# Designing an antibody against a Zn-ribbon motif protein

The target is a Zn-ribbon motif protein, or possibly one domain of it, with this sequence: MAKPRKKLPSRTVDVNCAACRTALYKYKKGGKGSLVKCFVERISQDYTHTPCTCPGCGQVFARETMIRGTPAYKIIGGKVQVK

The starting binder is an antibody Fv: VH: QVQLVQSGAEVKKPGASVKVSCKAFGYTFTNNYIHWVRQAPGQGLEWVGWIDPGSGVTNYAQKFQGRVTMTRDTSISTAYMELSRLRSDDTAVYYCARSLSSTRGLDIWGQGTMVTVSS VL: DIQMTQSPSSVSASVGDRVTIACRASESVSFRLNWYQQRPGKAPQLLIYAMVLLNSGVPSRFSGSGSGTDFTLTINSLQPEDFATYYCQQTKSTPLTFGGGTKLEIK

Folding the sequences together gives this model.
């Protein structure tokens, strides 16, 4: 029996490079805590050209991973700002 | 309504060039990549390249390097693909398609433009 | 270039069947694998991106799975409208190559 589709978070945050402030993602964030990961499904806008790499300064800010079977970008601590 | 609308079918002789247009509607044109994908009759899909309409940066499959040029006009939300020195094996339907980024899927496709190259 | 090999090239099945379609990459592509459906005479449509994520509006009978080089599209309880050709595509590195396609025919 198929489960109901989970509701995506409604709150959208701006995720910016901590070093140069360049926009990285618009992201649908579920909680109020620090951003430790970005699920690929919840990225509503992706400003990067090379995955996990700031288009403004080249800072690598995340790594690709699977979290409970779901594609995600695991954020490297201190490399992004959430606004 | 988000959509991509392409220019009409073209018939060309070997050695000529073709320029196909792809006009975007219903979204901010400069926010998403435009890819070009072709399909010869009865065959599979072949990636030609992409353009980032915001920056104008392009990336072409090596097979087409030197023969393909991808451009855009942001004032009319339109991408273009020009293929030169046409030969009979360039006969195909040419699609434009949008993606959120180079790592996401092609979620919106144009209707396709048939390009026939024959003597 | 990363080669994408699909199998089978065609399959015939009945409504209600479970169908699996395979795609193999010549090197690891992580989760950067998409699946498309193309009905006759139509442009392709995105089914699955990032290996497992259903595109908006795609029925839950479609699912994707895999690990780096070996990927599977599964259609549970095949429906008449699923008659189409299916393509995988890797997006790890350019050229963003497609598999050769799998034609699904409904008996």
């Amino acid at each position: 029996m198929a489960k109901p589709r989970k509701k995506l978070p409604s709150r959208t945050v701006d995720v910016n490079c901590a070093a140069c402030r360049t926009a990285l993602y618009k992201y649908k964030k579920g909680g109020k805590g620090s951003l430790v990961k970005c699920f690929v499904e919840r990225i509503s806008q992706d400003y990067t050209h090379t995955p996990c790499t700031c288009p403004g300064c080249g800072q690598v800010f995340a790594r690709e991973t699977m979290i409970r079977g779901t594609p995600a970008y695991k954020i490297i601590g201190g490399k992004v700002q959430v606004k | 309504q988000v959509q991509l609308v392409q220019s009409g079918a073209e018939v060309k002789k070997p050695g000529a060039s073709v320029k196909v247009s792809c006009k975007a509607f219903g979204y901010t044109f400069t926010n998403n990549y435009i890819h070009w994908v072709r399909q010869a009759p009865g065959q599979g899909l072949e990636w030609v390249g992409w353009i980032d309409p915001g920056s104008g940066v392009t990336n072409y499959a090596q097979k087409f390097q030197g023969r393909v040029t991808m451009t855009r006009d942001t004032s009319i939300s339109t991408a273009y693909m020009e293929l030169s020195r046409l030969r009979s094996d360039d006969t195909a339907v040419y699609y434009c398609a949008r993606s959120l980024s180079s790592t996401r899927g092609l979620d919106i496709w144009g209707q396709g433009t048939m390009v026939t190259v024959s003597s | 270039d990363i080669q994408m090999t699909q199998s089978p090239s065609s399959v015939s099945a009945s409504v209600g069947d479970r169908v699996t379609i395979a795609c193999r990459a010549s090197e690891s592509v992580s989760f950067r694998l998409n699946w498309y459906q193309q009905r006759p005479g139509k442009a392709p449509q995105l089914l699955i991106y990032a290996m497992v994520l259903l595109n908006s509006g795609v029925p839950s009978r479609f699912s994707g799975s895999g690990s780096g080089t070996d990927f599977t599209l599964t259609i549970n309880s095949l429906q008449p409208e699923d008659f189409a050709t299916y393509y995988c595509q890797q997006t790890k590195s350019t050229p963003l190559t497609f598999g050769g396609g799998t034609k699904l025919e409904i008996k």

The site on the target includes helical V40 and E41, a strand from S44 to D46, a loop carrying H49 and P51, and strand residues E64 to M66 and P71 to Y73. Numbering is sequential along each chain rather than by an antibody scheme.

All structures and outcomes here are computed, not measured. Each candidate mutates the running best, initially the starting binder, and its mutations carry forward only if it takes that place.

1. Heavy-chain L100, in CDR-H3, grazes target I43 to D46. Does L to Y at position 100 make a weaker binder? Prediction: not weaker, just about equivalent. The tyrosine rests on target S44, while heavy-chain N31 loses its backbone hydrogen bond to target Q45. The gain and loss may cancel.

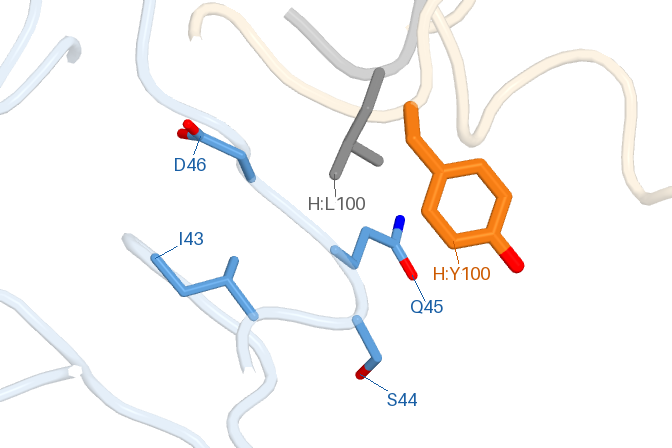
Heavy-chain L to Y at position 100, with the old side chain gray, the new one orange and target I43 to D46 blue. Here and below, any dashes link polar atoms that lie close in one sampled model; some don't hold up in repeat predictions, and the text doesn't count them.

2. Take heavy-chain S to A at position 101, with light-chain R to Y at position 32 and N to Q at position 55. S101 lies against target D46, R32 touches target P51 and salt-bridges E64, and N55 has no stable contact. Is binding unaffected? Prediction: no, it rises, and this becomes the running best. A101 keeps its contact and Q55 stays clear. Y32 packs against target P51 and E64 and hydrogen-bonds to E64 and Y73. That is a plausible source of the gain, though no mutation is tested alone.

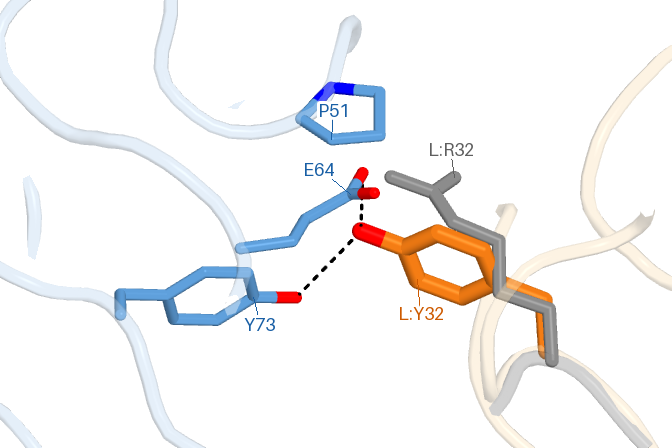
Light-chain R to Y at position 32, beside target P51, E64 and Y73.

3. Heavy-chain L100 now rests on target S44. Does L to I at position 100 improve binding? Prediction: no, it stays about the same. Isoleucine only brushes target I43, S44 and D46, suggesting that leucine's packing contributes little in this setting.

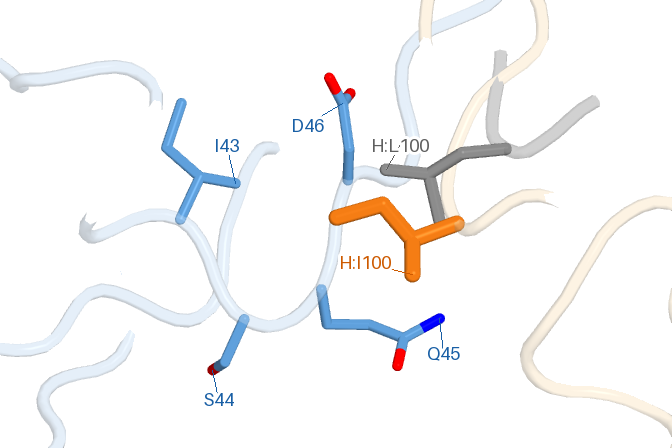
Heavy-chain L to I at position 100, beside target I43 to D46.

4. Light-chain S30, in CDR-L1, hydrogen-bonds to target E64. What is the impact of S to R at position 30? Prediction: negligible, most likely. Arginine forms a salt bridge with E64, but the cost of desolvating and ordering a long charged side chain may offset the attraction.

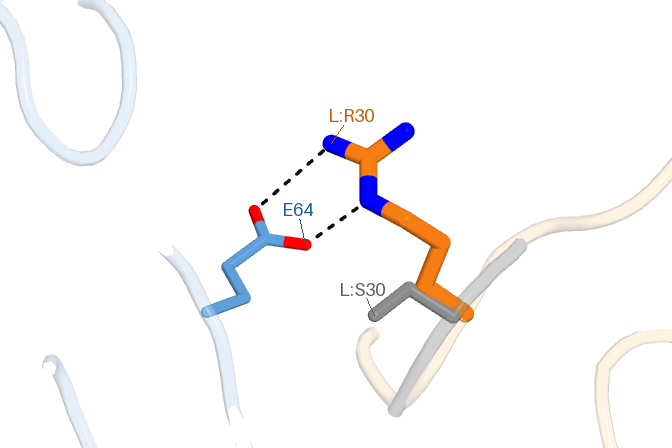
Light-chain S to R at position 30, beside target E64.

5. Suppose the running best acquires heavy-chain Y to T at position 33, with light-chain Y to W at position 32 and L to R at position 53. Y33 hydrogen-bonds to target H49, Y32 engages target P51, E64 and Y73, and L53 covers target V40, E41 and P71. Which way does binding move? Prediction: sharply downward, most likely. The candidate cannot be placed reliably on the target, so contacts cannot explain the drop or single out a mutation.

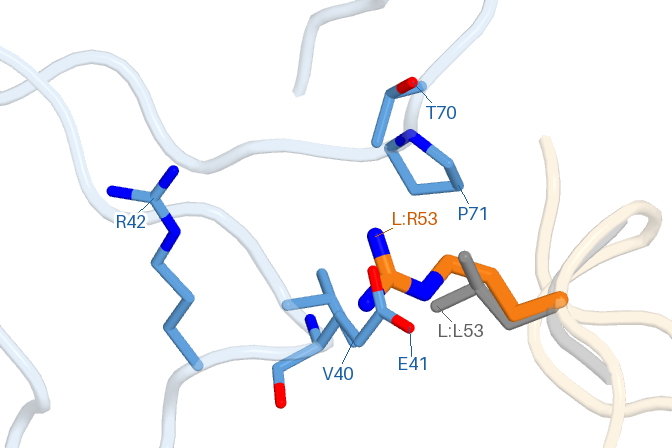
Light-chain L to R at position 53, laid onto the earlier design's pose near target V40, E41 and P71.

6. Light-chain Y32 lies against target P51 and hydrogen-bonds to E64 and Y73. Tighter or looser binding after Y to F at position 32? Prediction: neither, really. Phenylalanine lacks the hydroxyl and loses those bonds, yet packs against P51, E64 and Y73. The ring alone appears sufficient.

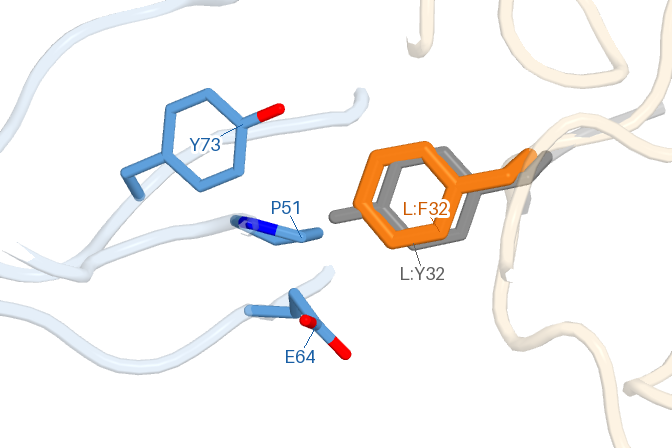
Light-chain Y to F at position 32, beside target P51, E64 and Y73.

7. Consider heavy-chain T to I at position 103, with light-chain Y to V at position 32 and A to I at position 50. T103 touches target P51, Y32 spans target P51, E64 and Y73, and A50 meets target P71. Is this a weaker binder? Prediction: yes, much weaker. I103 keeps P51 and I50 adds target V40, but V32 only skims E64. Light-chain L53 also leaves target V40 and E41. Shortening residue 32 or crowding CDR-L2 may outweigh the new contacts, which include a salt bridge from light-chain K92 to target E64.

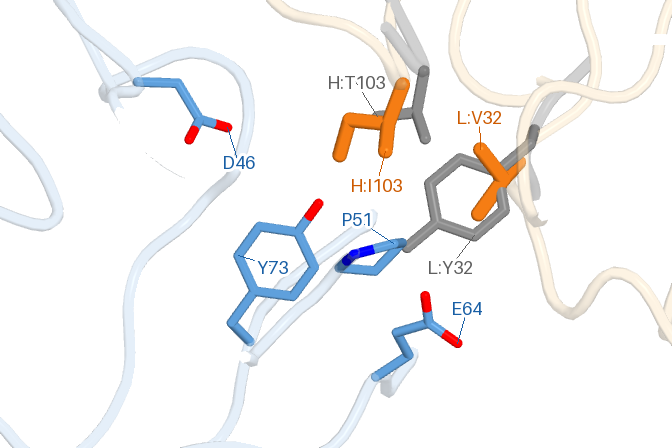
Light-chain Y to V at position 32 and heavy-chain T to I at position 103, near target P51, E64 and Y73.

8. Combine heavy-chain N to H at position 32 and L to I at position 100 with light-chain L to Y at position 96. Of these, only L100 steadily touches the target, at S44. Is binding unaffected? Prediction: yes, essentially. H32 and Y96 find no lasting partner and I100 makes only glancing contact, which may explain the flat result despite a new hydrogen bond from heavy-chain D52 to target H49.

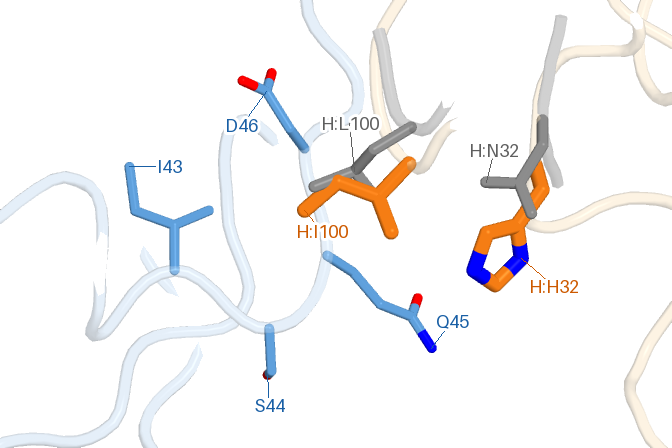
Heavy-chain L to I at position 100 and N to H at position 32, near target I43 to D46.

9. Take heavy-chain R to H at position 104, with light-chain Y to Q at position 32 and M to A at position 51. R104 touches target V40, Y32 engages target P51, E64 and Y73, and M51 meets target M66. Does binding improve? Prediction: no, it stays about the same. H104 shifts to target D46 and A51 loses contact. Q32 keeps the P51 contact and tyrosine's hydrogen bonds, so its amide may stand in for the ring. New packing elsewhere may also compensate.

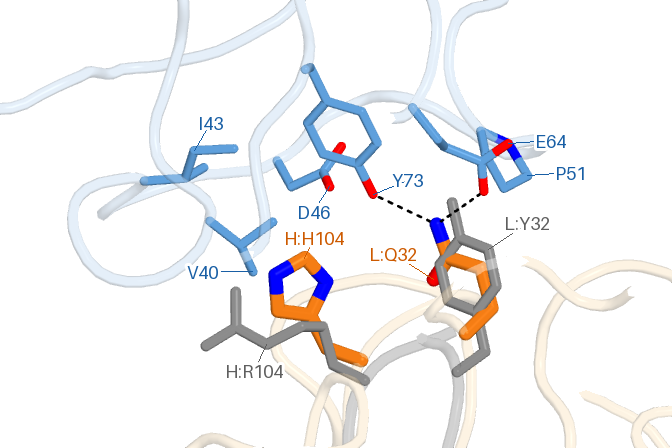
Light-chain Y to Q at position 32 and heavy-chain R to H at position 104, near target V40, D46, P51, E64 and Y73.

10. Heavy-chain T103 sits against target P51. How would you describe the impact of T to M at position 103? Prediction: negligible, most likely. Methionine extends across target H49, T50 and P51, but the added contact may only repay the cost of immobilizing a flexible side chain.

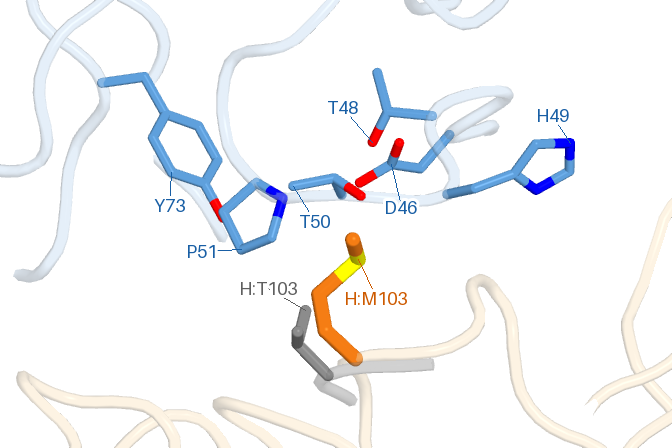
Heavy-chain T to M at position 103, beside target H49, T50 and P51.

11. Suppose the heavy chain acquires N to H at position 32, Y to K at position 33 and T to A at position 103. N32 has no stable contact, Y33 hydrogen-bonds to target H49, and T103 touches target P51. Which way does binding move? Prediction: upward, most likely, giving a new running best. H32 brushes target S44 and Q45, K33 hydrogen-bonds to target H49 and the T48 backbone, and A103 meets target V40. Heavy-chain R104 trades V40 for a bond to the target's I43 backbone, while heavy-chain S102 loses its bond to H49. CDR-H3 may be settling differently, but the credit belongs to the set.

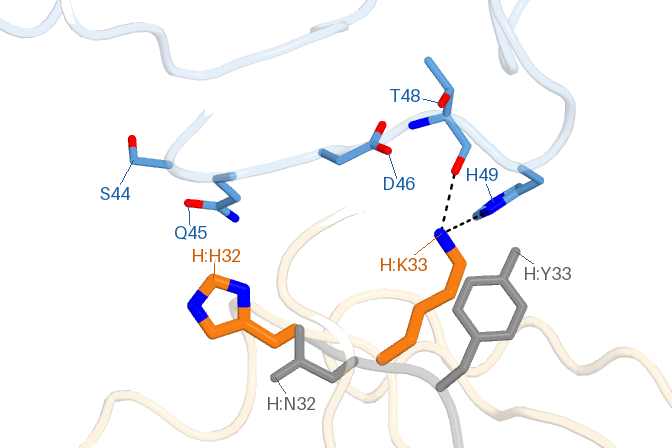
Heavy-chain Y to K at position 33 and N to H at position 32, near target S44, Q45, T48 and H49.

12. Light-chain S30 now scarcely reaches target E64. Tighter or looser binding after S to K at position 30? Prediction: neither, really. Lysine salt-bridges E64, as arginine does. Light-chain Y32 and K92 already engage that glutamate, so another partner may add little.

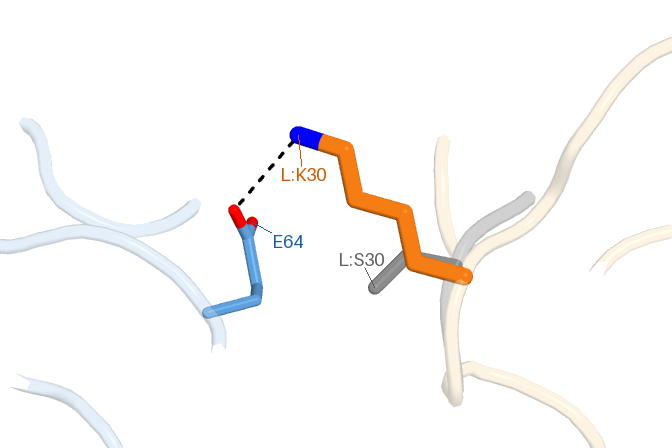
Light-chain S to K at position 30, beside target E64.

13. Consider heavy-chain A to S at position 101, with light-chain K to R at position 92 and S to T at position 93. A101 touches target D46, K92 salt-bridges target E64, and S93 has no stable contact. Is the binder weaker? Prediction: not weaker, roughly equivalent. S101 keeps D46, T93 stays clear, and R92 loses the salt bridge. Neither that bridge nor the alanine seems essential.

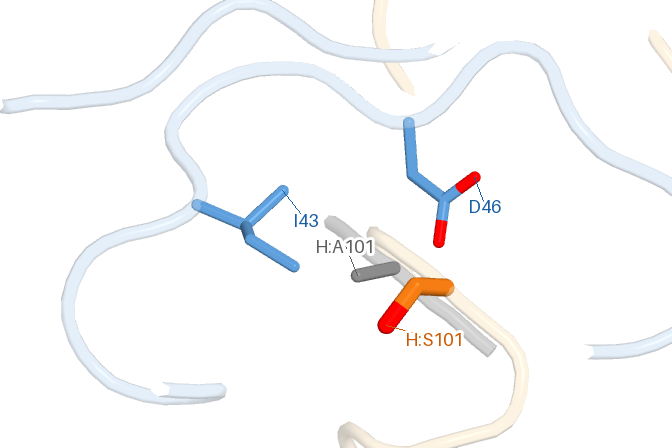
Heavy-chain A to S at position 101, beside target I43 and D46.

14. Heavy-chain L100 now only skims target S44, Q45 and D46. Would L to I at position 100 leave binding unaffected? Prediction: no, binding rises, and this becomes the running best. I100 packs against S44 and forms a backbone-to-backbone hydrogen bond with D46, although heavy-chain K33 loses its bond to target H49. Beta-branched isoleucine favors an extended backbone, which may suit pairing with the target strand. Candidates 3 and 8 show no such gain, so the benefit probably depends on the surroundings that candidate 11 creates.

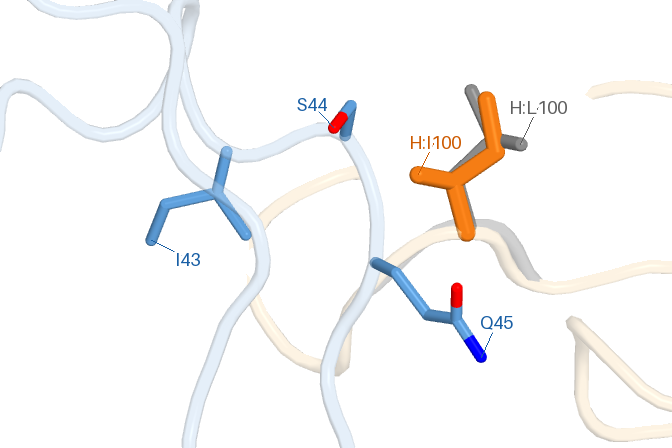
Heavy-chain L to I at position 100, beside target I43, S44 and Q45.

15. Take heavy-chain D to Q at position 52, with light-chain F to H at position 31 and L to R at position 53. D52 grazes target H49, F31 nestles among target V40, E64, M66 and P71 to Y73, and L53 touches P71. Does binding improve? Prediction: no, it is far worse. Q52 has no stable contact, and H31 loses V40, A72 and Y73, while R53 gains a salt bridge to target E41. A smaller, polar ring in a largely hydrophobic patch is a likely cause, but R53, shared with candidate 5, is also suspect.

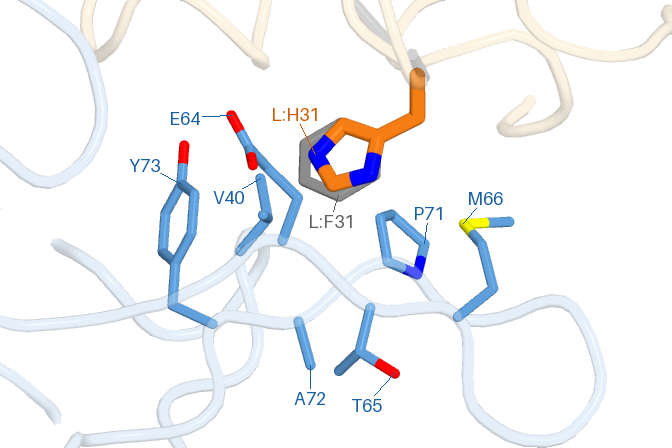
Light-chain F to H at position 31, among target V40, E64, M66 and P71 to Y73.

16. Light-chain S30 still has only a glancing contact with target E64. What is the impact of S to K at position 30 in this running best? Prediction: negligible, most likely. The salt bridge forms again, reinforcing the inference that extra positive charge here buys little.

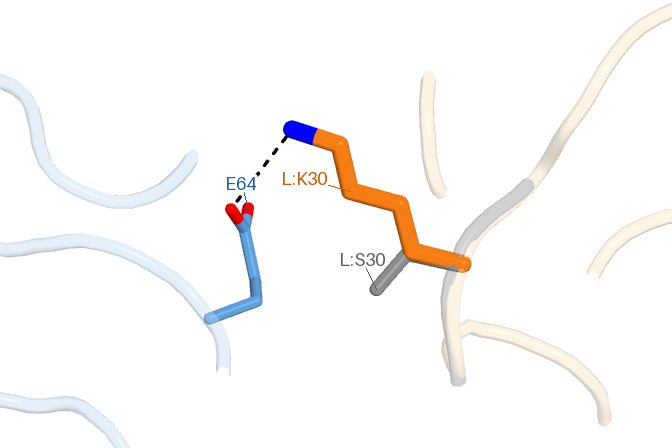
Light-chain S to K at position 30, next to target E64.

17. Heavy-chain R104 now lies against target V40 and E41 and hydrogen-bonds to the backbones of E41 and I43. With R to Y at position 104, which way does binding move? Prediction: downward, most likely. Tyrosine touches V40 and bonds to its backbone but gives up E41 and I43. Light-chain Y49 also loses its packing, and heavy-chain N31 its backbone bond to target Q45. A lone hydroxyl probably cannot replace arginine's spread of hydrogen-bond donors.

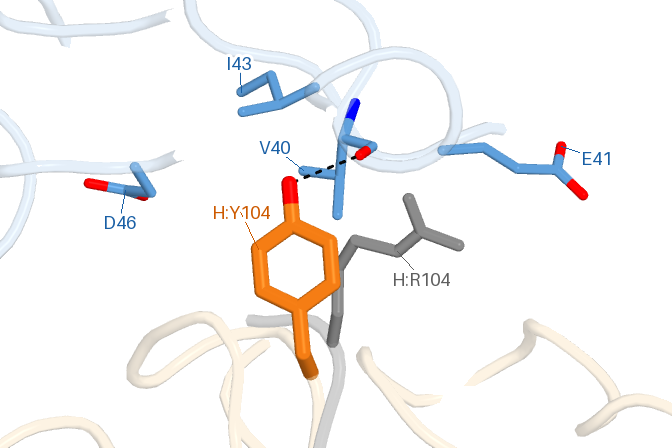
Heavy-chain R to Y at position 104, beside target V40, E41, I43 and D46.

18. Combine heavy-chain R to H at position 104 with light-chain L to V at position 53 and S to I at position 56. R104 holds target V40, E41 and I43, L53 touches target P71, and S56 has no stable contact. Tighter or looser? Prediction: looser. V53 adds target E41 and I56 reaches target R5, but H104 engages only V40. The resemblance to candidate 17 points to the lost arginine bonds. Histidine may be tolerated in candidate 9 because those bonds have not yet formed there.

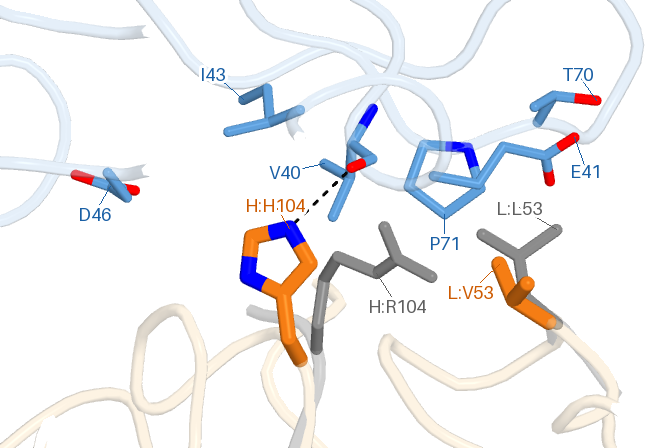
Heavy-chain R to H at position 104 and light-chain L to V at position 53, near target V40, E41, I43 and P71.

The overall best is candidate 14, predicted to bind far better than the start, with a confidently modelled interface. It carries heavy-chain H32, K33, I100, A101 and A103, and light-chain Y32 and Q55.

Its sequence is: VH: QVQLVQSGAEVKKPGASVKVSCKAFGYTFTNHKIHWVRQAPGQGLEWVGWIDPGSGVTNYAQKFQGRVTMTRDTSISTAYMELSRLRSDDTAVYYCARSIASARGLDIWGQGTMVTVSS VL: DIQMTQSPSSVSASVGDRVTIACRASESVSFYLNWYQQRPGKAPQLLIYAMVLLQSGVPSRFSGSGSGTDFTLTINSLQPEDFATYYCQQTKSTPLTFGGGTKLEIK

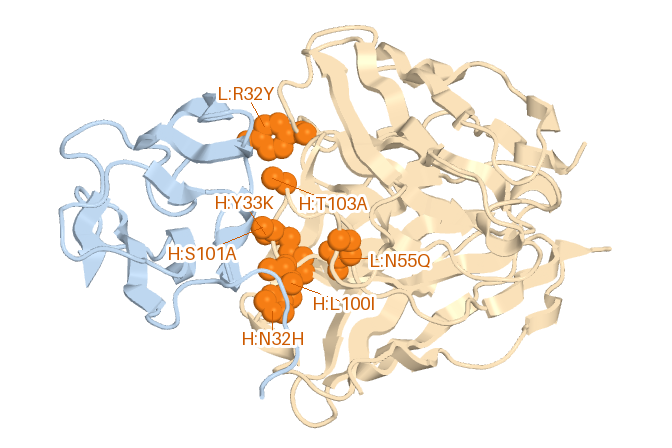
The whole final complex, with the target pale blue, the binder pale orange and side chains that differ from the start as orange spheres.

What does this target want from a binder? On the heavy chain, the predictions favor hydrogen bonds to the target's backbone: R104 to E41 and I43, I100 to D46, and K33 to T48. Single mutations support arginine at 104 and isoleucine at 100, though both appear to depend on a setting that includes K33 and a small A103.

On the light chain, the predictions favor a hydrophobic aromatic ring at position 31, among target V40, M66, P71 and Y73, with nonpolar CDR-L2 residues around P71, though this evidence comes from combined mutations. Position 32 seems to need the reach to span target P51, E64 and Y73, which tyrosine, phenylalanine and apparently glutamine provide.

The predictions argue against replacing heavy-chain R104 once its backbone bonds form. Light-chain H31, V32 and R53 also deserve caution, since each appears in a combination with a large predicted loss. Extra salt bridges to target E64 and a longer side chain at heavy-chain position 103 bring no predicted gain.